# Side-chain replacements in a minibinder against an Alkalilimnicola ehrlichii protein

A tryptophan on a β-strand, near histidine and tyrosine side chains, marked the site addressed by a 69-residue helical minibinder. The target was a phage tail assembly chaperone-like domain-containing protein from Alkalilimnicola ehrlichii, possibly a single domain of it.

Target sequence: MQRFDAIKDDNTVGVDGVFLHVNLDFLPDEIWSVHSQDGQPDIYYRDVWKHVYEDPDNLVGQCLDAWNAEKARLEQERKQAEQAWLNSWERIRAERDDRMRETDWMVLPDAPLTPAQQAAVKQYRQSLRDVPQAFKEPLEVVWPDQPEEVTAYL

Starting binder: DQEERLRRHYRELLIFFIVMKLMEFIEENGGDYSEEDLAEVVEEAKKEFLERHASYFFDDYEFLEDLFQ

A model of the two together, with the target as the first chain:
Amino acid sequence: MQRFDAIKDDNTVGVDGVFLHVNLDFLPDEIWSVHSQDGQPDIYYRDVWKHVYEDPDNLVGQCLDAWNAEKARLEQERKQAEQAWLNSWERIRAERDDRMRETDWMVLPDAPLTPAQQAAVKQYRQSLRDVPQAFKEPLEVVWPDQPEEVTAYL
Amino acid sequence: DQEERLRRHYRELLIFFIVMKLMEFIEENGGDYSEEDLAEVVEEAKKEFLERHASYFFDDYEFLEDLFQ
């Protein structure tokens, strides 16, 4: 750890430039800020006009522990949100809409497709529309195969 | 803006650091000093503060120079 900063009144801790909002109420009220550079502490006290290069109570370590706990909490929150998205019908509908959009030109009256190719695309698009109703859970969804008749275009 | 909060915080610390060094000097010299003496204390305090905090980020030296504006 090359650089550490904790600002009590702002509830802010930075470790090597990565800043998090961290509750610093555990710090004594006289503390203004706690810093460390290359292992050398640097502490400012607001009410007594004092600055010291010593950290006998390991305030740096206490603030670092709080920063690490918040970092872990945020990472777990991010993982839970990712799993909620993967388990969502919102994701499935977005993926269906993307697959529908890839074939929008193929159903236009002037598309350069044979009747068999147009029929295959229409069946494929209907299968896509049916996906949200055909499966009980988003993670169970199996997407229809693209039609062989138009694979070169997709 | 987090960067702006940090700039403000370090500006406040710089002012505090300078005042602290001035108070120590005045107390040690019991009123026996000149304006030039005080100016030297301020410059030494700024130099010490900048050297202590200059490596905050790879761009910290530019960031800290803004404190003197």
């Amino acid at each position: 750890m090359q650089r550490f900063d904790a600002i009590k009144d702002d509830n802010t801790v930075g470790v090597d430039g990565v800043f998090l909002h961290v509750n610093l109420d555990f710090l004594p009220d006289e503390i203004w800020s706690v810093h460390s550079q290359d292992g050398q502490p640097d502490i400012y006290y607001r009410d007594v006009w004092k600055h010291v290069y010593e950290d006998p109570d390991n305030l740096v370590g206490q603030c670092l522990d709080a920063w690490n706990a918040e970092k872990a909490r945020l990472e777990q929150e991010r993982k839970q949100a990712e799993q909620a998205w993967l388990n969502s019908w919102e994701r499935i509908r977005a993926e269906r809409d993307d697959r529908m959009r890839e074939t929008d030109w193929m159903v236009l009256p002037d598309a350069p497709l044979t009747p068999a190719q147009q029929a295959a695309v229409k069946q494929y698009r209907q299968s896509l529309r049916d996906v949200p109703q055909a499966f009980k859970e988003p993670l169970e969804v199996v997407w229809p195969d693209q039609p062989e008749e138009v694979t070169a275009y997709l | 803006d987090q960067e702006e909060r940090l700039r403000r915080h370090y500006r406040e610390l710089l002012i505090f650091f300078i005042v602290m060094k001035l108070m120590e000097f005045i107390e040690e010299n019991g009123g026996d000093y000149s304006e030039e003496d005080l100016a030297e204390v301020v410059e030494e305090a700024k130099k010490e503060f900048l050297e202590r905090h200059a490596s905050y980020f790879f761009d910290d030296y530019e960031f800290l120079e803004d404190l003197f504006q």

All structures and binding effects described here were inferred by computation, and none was measured. A script chose the binder replacements and made each variant from the current lead, initially the starting binder.

## L to F at position 6, F to W at 16, R to P at 52

Binder L6 had touched target F19, F16 had rested against target W32, Y44, W49 and K50, and R52 had formed a salt bridge with target D42. With these replacements, predicted affinity fell. No reliable pose emerged, although proline may have both disturbed the second helix and removed the charge pair.

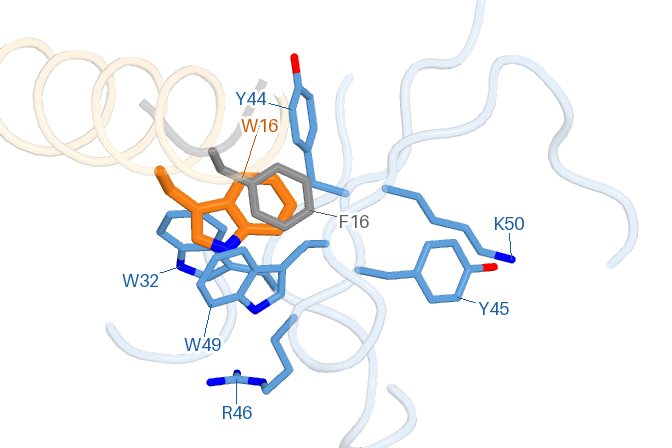
F to W at position 16 is shown near target W32, Y44 and W49, with the old side chain gray, the new one orange and target residues blue. The close-ups each come from a single predicted structure, whose polar contacts are dashed; the text goes by what most predictions agree on, which may be fewer bonds.

## Y to S at position 10, E to M at 12, L to G at 13

Binder Y10 had hydrogen-bonded to target R3 and D5, E12 had touched target W32, and L13 had covered target W32, H35 and Y44. The computed effect on binding was unfavorable. The variant could not be placed confidently; glycine plausibly left a gap and weakened the first helix.

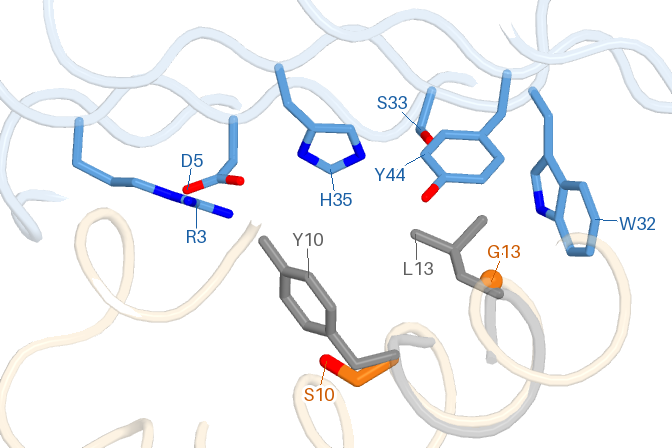
L to G at position 13 and Y to S at 10 are overlaid on the earlier pose near target R3, D5 and H35.

## Y to N at position 10, R to H at 52, Y to Q at 56

Both binder tyrosines had hydrogen-bonded to target D5, while R52 had paired with target D42. With the three replacements, the modelled hold loosened. The pose was uncertain, but the shorter side chains may have failed to reach these partners.

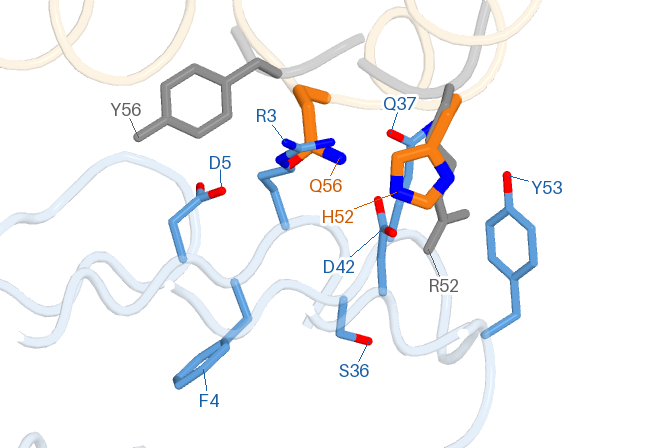
R to H at position 52 and Y to Q at 56 are overlaid on the earlier pose near target D5 and D42.

## E to L at position 12, F to V at 16, E to D at 48

Binder E12 and F16 had shared target W32, and E48 had hydrogen-bonded to target Y53. Carrying these replacements, the binder was expected to attach less firmly. No dependable structure showed which change mattered.

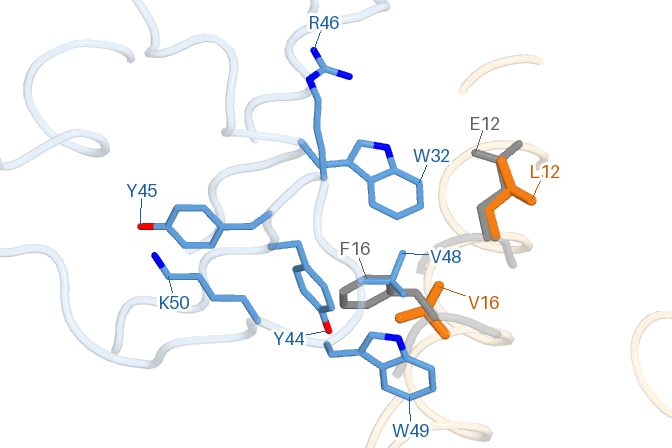
F to V at position 16 and E to L at 12 appear beside target W32, Y44 and W49.

## F to I at position 16

Binder F16 had lain among target W32, Y44, W49 and K50. With isoleucine introduced, predicted affinity dropped. Its contacts were unresolved, but a shorter, β-branched side chain probably reached these rings poorly.

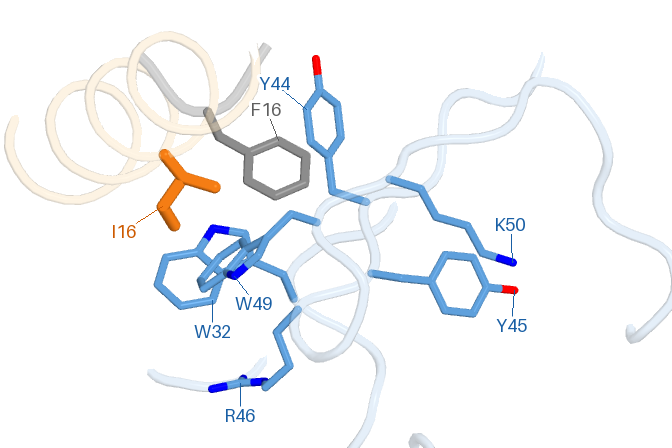
F to I at position 16 appears beside target W32, Y44 and W49.

## F to R at position 16

Arginine took the place of the same phenylalanine against the target's aromatic cluster. The computed effect was roughly null, and the current lead was kept. Although no pose was trustworthy, arginine's long chain and flat guanidinium group may have stood in for the ring.

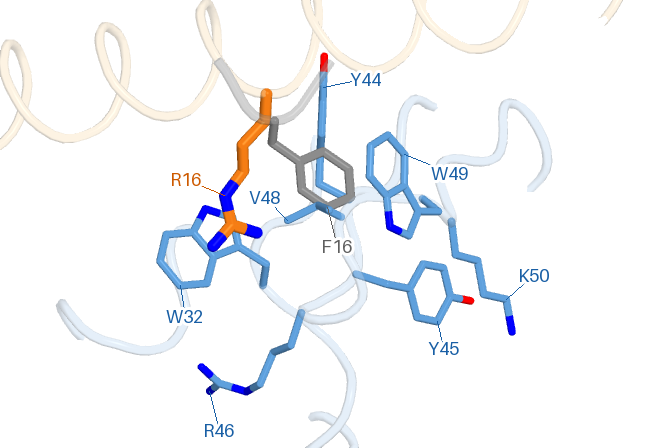
F to R at position 16 appears beside target W32, Y44 and Y45.

## M to Q at position 20, M to R at 23, R to S at 52

Binder M20 had touched target H51, M23 had lacked a steady partner, and R52 had engaged target D42 and the backbone of Q40 and P41. With these replacements, the predicted hold loosened. Placement was uncertain, though serine could not have preserved the salt bridge.

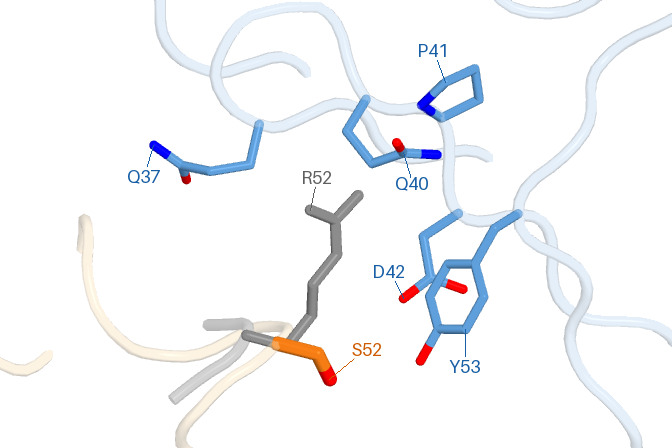
R to S at position 52 appears beside target Q40, P41 and D42.

## Y to K at position 10, E to S at 12, L to Y at 13

Binder Y10 had bonded to target R3 and D5, while E12 and L13 had adjoined target W32. This variant was expected to attach about as firmly as the current lead and was not retained. In a shifted pose, binder K10 had no steady partner, S12 hydrogen-bonded to target D10, and Y13 covered target W32, H35 and Y44. Gains and losses may have cancelled.

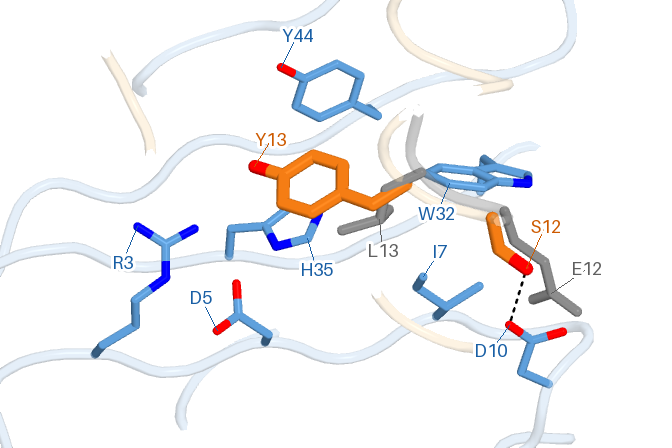
L to Y at position 13 and E to S at 12 appear near target D10, W32 and H35, with the old binder overlaid on the new pose.

## F to V at position 16

Valine alone replaced the binder ring that had contacted target W32, Y44 and W49. Predicted affinity declined. No reliable pose was obtained, but the result echoed isoleucine, suggesting that short reach or the poor helix propensity of β-branched residues was costly.

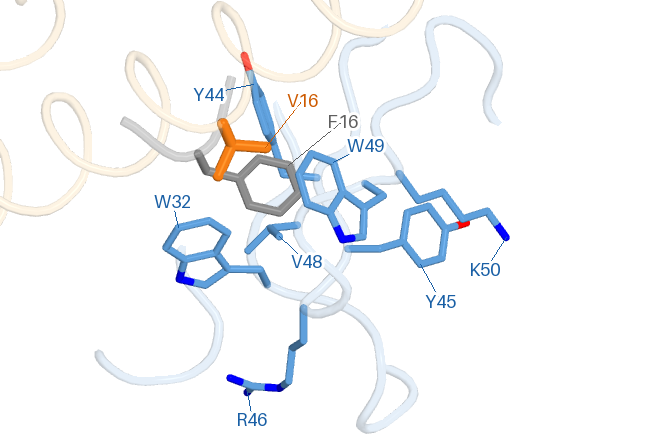
F to V at position 16 appears beside target W32, Y44 and W49.

## H to Q at position 53

Binder H53 had hydrogen-bonded to target D42 and Y44. The computed effect of glutamine was unfavorable. Its position was uncertain; a flexible amide perhaps could not reproduce the bonding geometry of the imidazole ring.

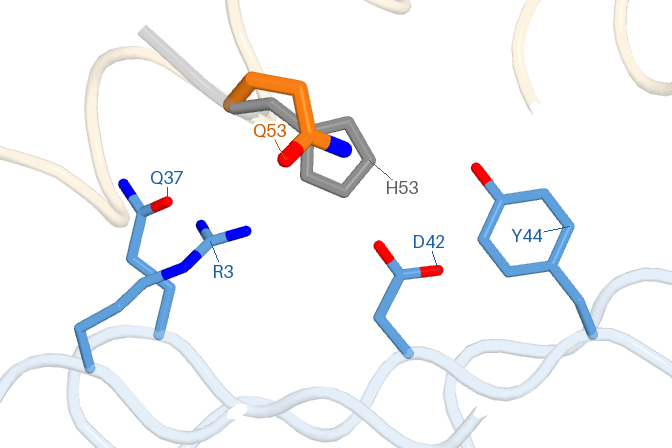
H to Q at position 53 is overlaid on the earlier pose near target D42 and Y44.

## L to F at position 13, F to R at 16, Y to P at 56

Binder L13 and F16 had both touched target W32 and Y44, and Y56 had contacted target R3 and D5. With these replacements, the modelled hold tightened, and the variant became the current lead.

Binder F13 lay against target W32, H35 and Y44. Binder R16 touched target W32 and V48 and hydrogen-bonded to the Y45 backbone. Binder P56 had no steady contact, but the R52 backbone gained a bond to target R3. Broader aromatic packing and the new hydrogen bonds may have helped. Arginine alone had been neutral, so the gain seemed to require at least one accompanying change.

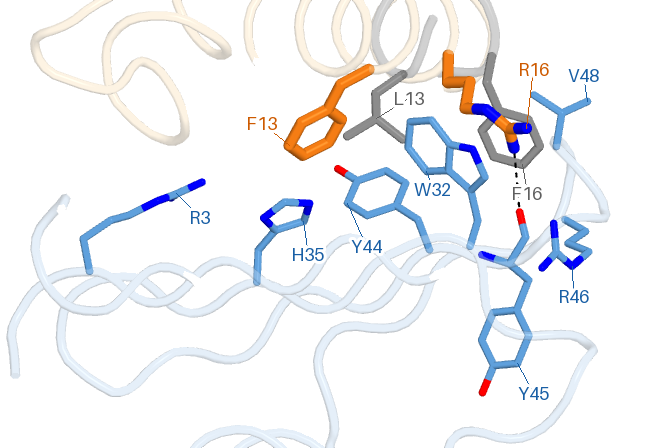
F to R at position 16 and L to F at 13 appear beside target W32, H35, Y44 and Y45.

## E to Y at position 3

Binder E3 had made no lasting target contact. Carrying tyrosine, the binder was expected to attach more firmly and became the current lead. Y3 also lacked a partner, although binder S55 gained a hydrogen bond to target Q37 and P56 met target F19. Any benefit was presumably indirect, since contacts at position 3 did not explain it.

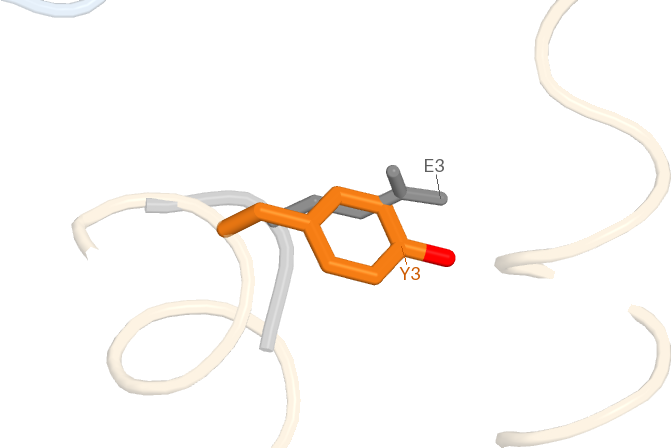
E to Y at position 3 is shown with no target residue close enough to draw.

## V to N at position 19, H to Y at 53, F to R at 57

Binder V19 had touched target W49, H53 had bonded to target R3, D42 and Y44, and F57 had rested on target F19. With these replacements, predicted affinity fell sharply. No credible pose remained; losing two nonpolar side chains or crowding position 53 could have contributed.

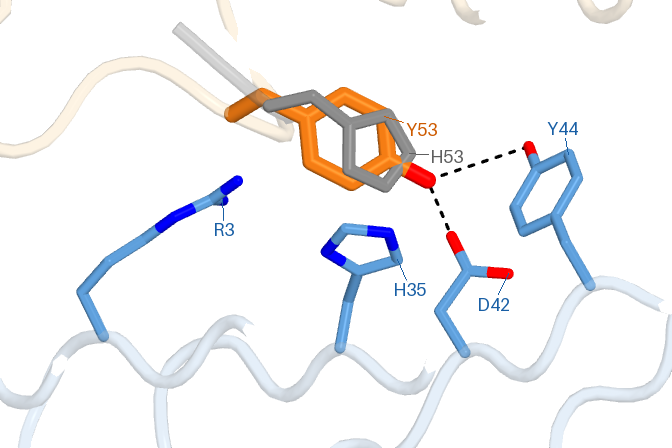
H to Y at position 53 appears beside target R3, H35, D42 and Y44.

## L to I at position 6, M to E at 20, E to D at 62

Binder L6 had touched target F19, M20 had met target H51, and E62 had had no steady partner. The computed effect was favorable, and all three replacements entered the current lead.

Binder I6 kept the F19 contact, and D62 remained unengaged. Binder E20 lay along target W49, K50 and H51, hydrogen-bonding to both the backbone and side chain of H51. Elsewhere, binder Q2 gained a bond to the target F19 backbone, while H53 lost its bond to target D42. A carboxylate accepts hydrogen bonds far better than methionine and plausibly secured the target loop, though it was never tested alone.

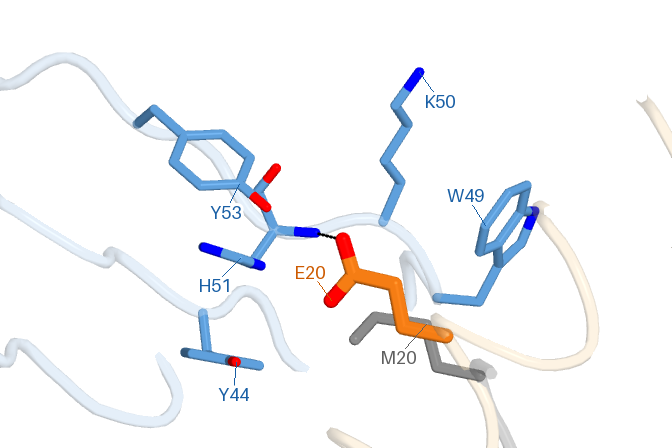
M to E at position 20 appears beside target W49, K50 and H51.

## H to Q at position 53 in the current lead

Binder H53 had by then been hydrogen-bonding to target R3 and resting against R3 and D42. With glutamine, the predicted hold loosened greatly. The pose shifted, Q53 only grazed target D42, and binder R52 lost its bonds to target R3 and Q40. Histidine therefore seemed to help position its neighbor too.

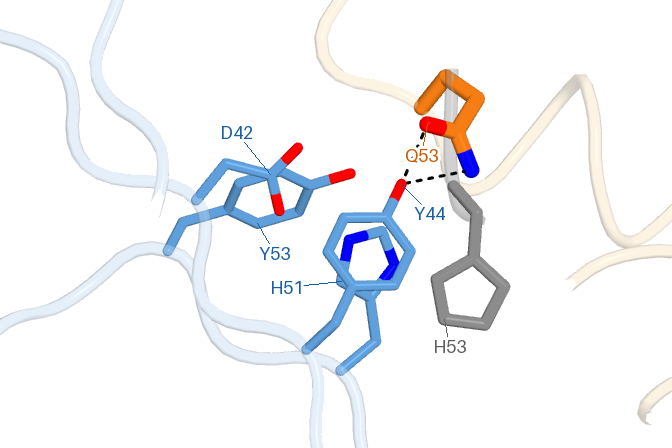
H to Q at position 53 appears near target D42 and Y44, with the old binder overlaid on the new pose.

## H to V at position 9, E to W at 12, F to G at 57

Binder H9 had touched target I7 and W32 and bonded to H35. Binder E12 had adjoined target W32, and F57 had covered target G17 and F19. This variant was expected to attach far less firmly. It could not be placed reliably, but losing the histidine bond and the phenyl ring offered a possible explanation.

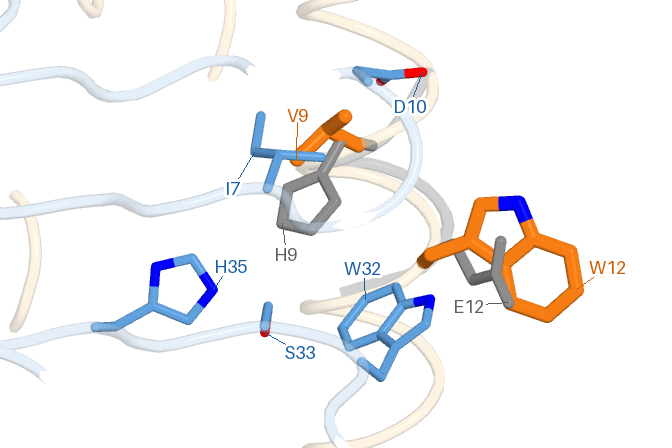
H to V at position 9 and E to W at 12 are overlaid on the earlier pose near target I7, W32 and H35.

## H to K at position 9, M to F at 23, E to I at 27

Binder H9 had bonded to target H35, while M23 and E27 had lined target W49. With these replacements, predicted affinity dropped steeply. The new contacts were unresolved; lysine may have substituted poorly for the compact ring, or packing around target W49 may have suffered.

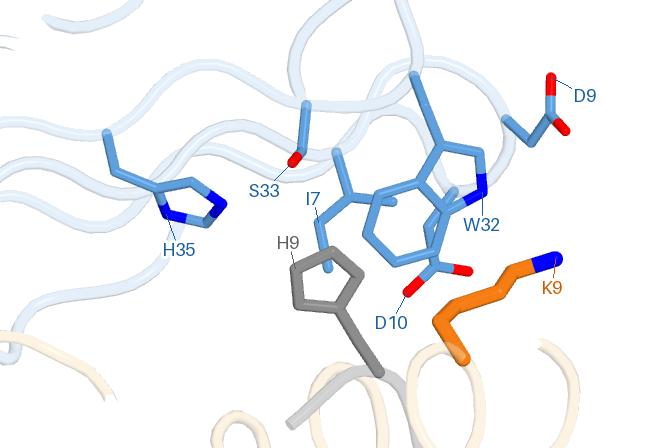
H to K at position 9 appears beside target I7, W32 and H35.

## The resulting design

The best design carried E to Y at position 3, L to I at 6, L to F at 13, F to R at 16, M to E at 20, Y to P at 56 and E to D at 62. It had a confidently modelled interface and was predicted to bind far better than the starting binder.

Final sequence: DQYERIRRHYREFLIRFIVEKLMEFIEENGGDYSEEDLAEVVEEAKKEFLERHASPFFDDYDFLEDLFQ

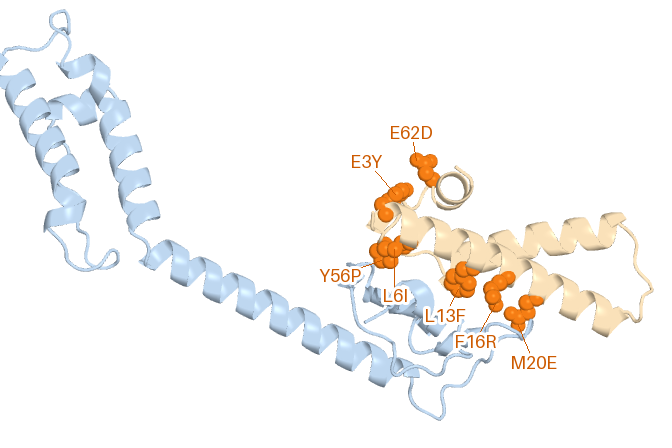
The whole complex is shown with the target pale blue, the binder pale orange and side chains differing from the start as orange spheres.

## What the predictions favored

The predictions favored a first helix presenting H9, F13 and R16 to the target's strand surface around W32, H35 and Y44: a hydrogen-bonding ring, an aromatic ring, and a long side chain able to reach the target Y45 backbone. Further along, binder E20 supplied an acceptor for target H51, and M23, E24 and E27 lined target W49. Nonpolar binder I6 and F57 covered target F19. On the second helix, cationic R52 and the H53 ring engaged target D42 and R3. Tyrosine was preferred to glutamate at binder position 3 despite having no steady contact.

The clearest choices to avoid, each tested alone, were valine or isoleucine at position 16 and glutamine at 53. Every variant replacing binder H9, R52 or F57 was also predicted to bind worse, although always alongside other changes, so the case for keeping them was less direct.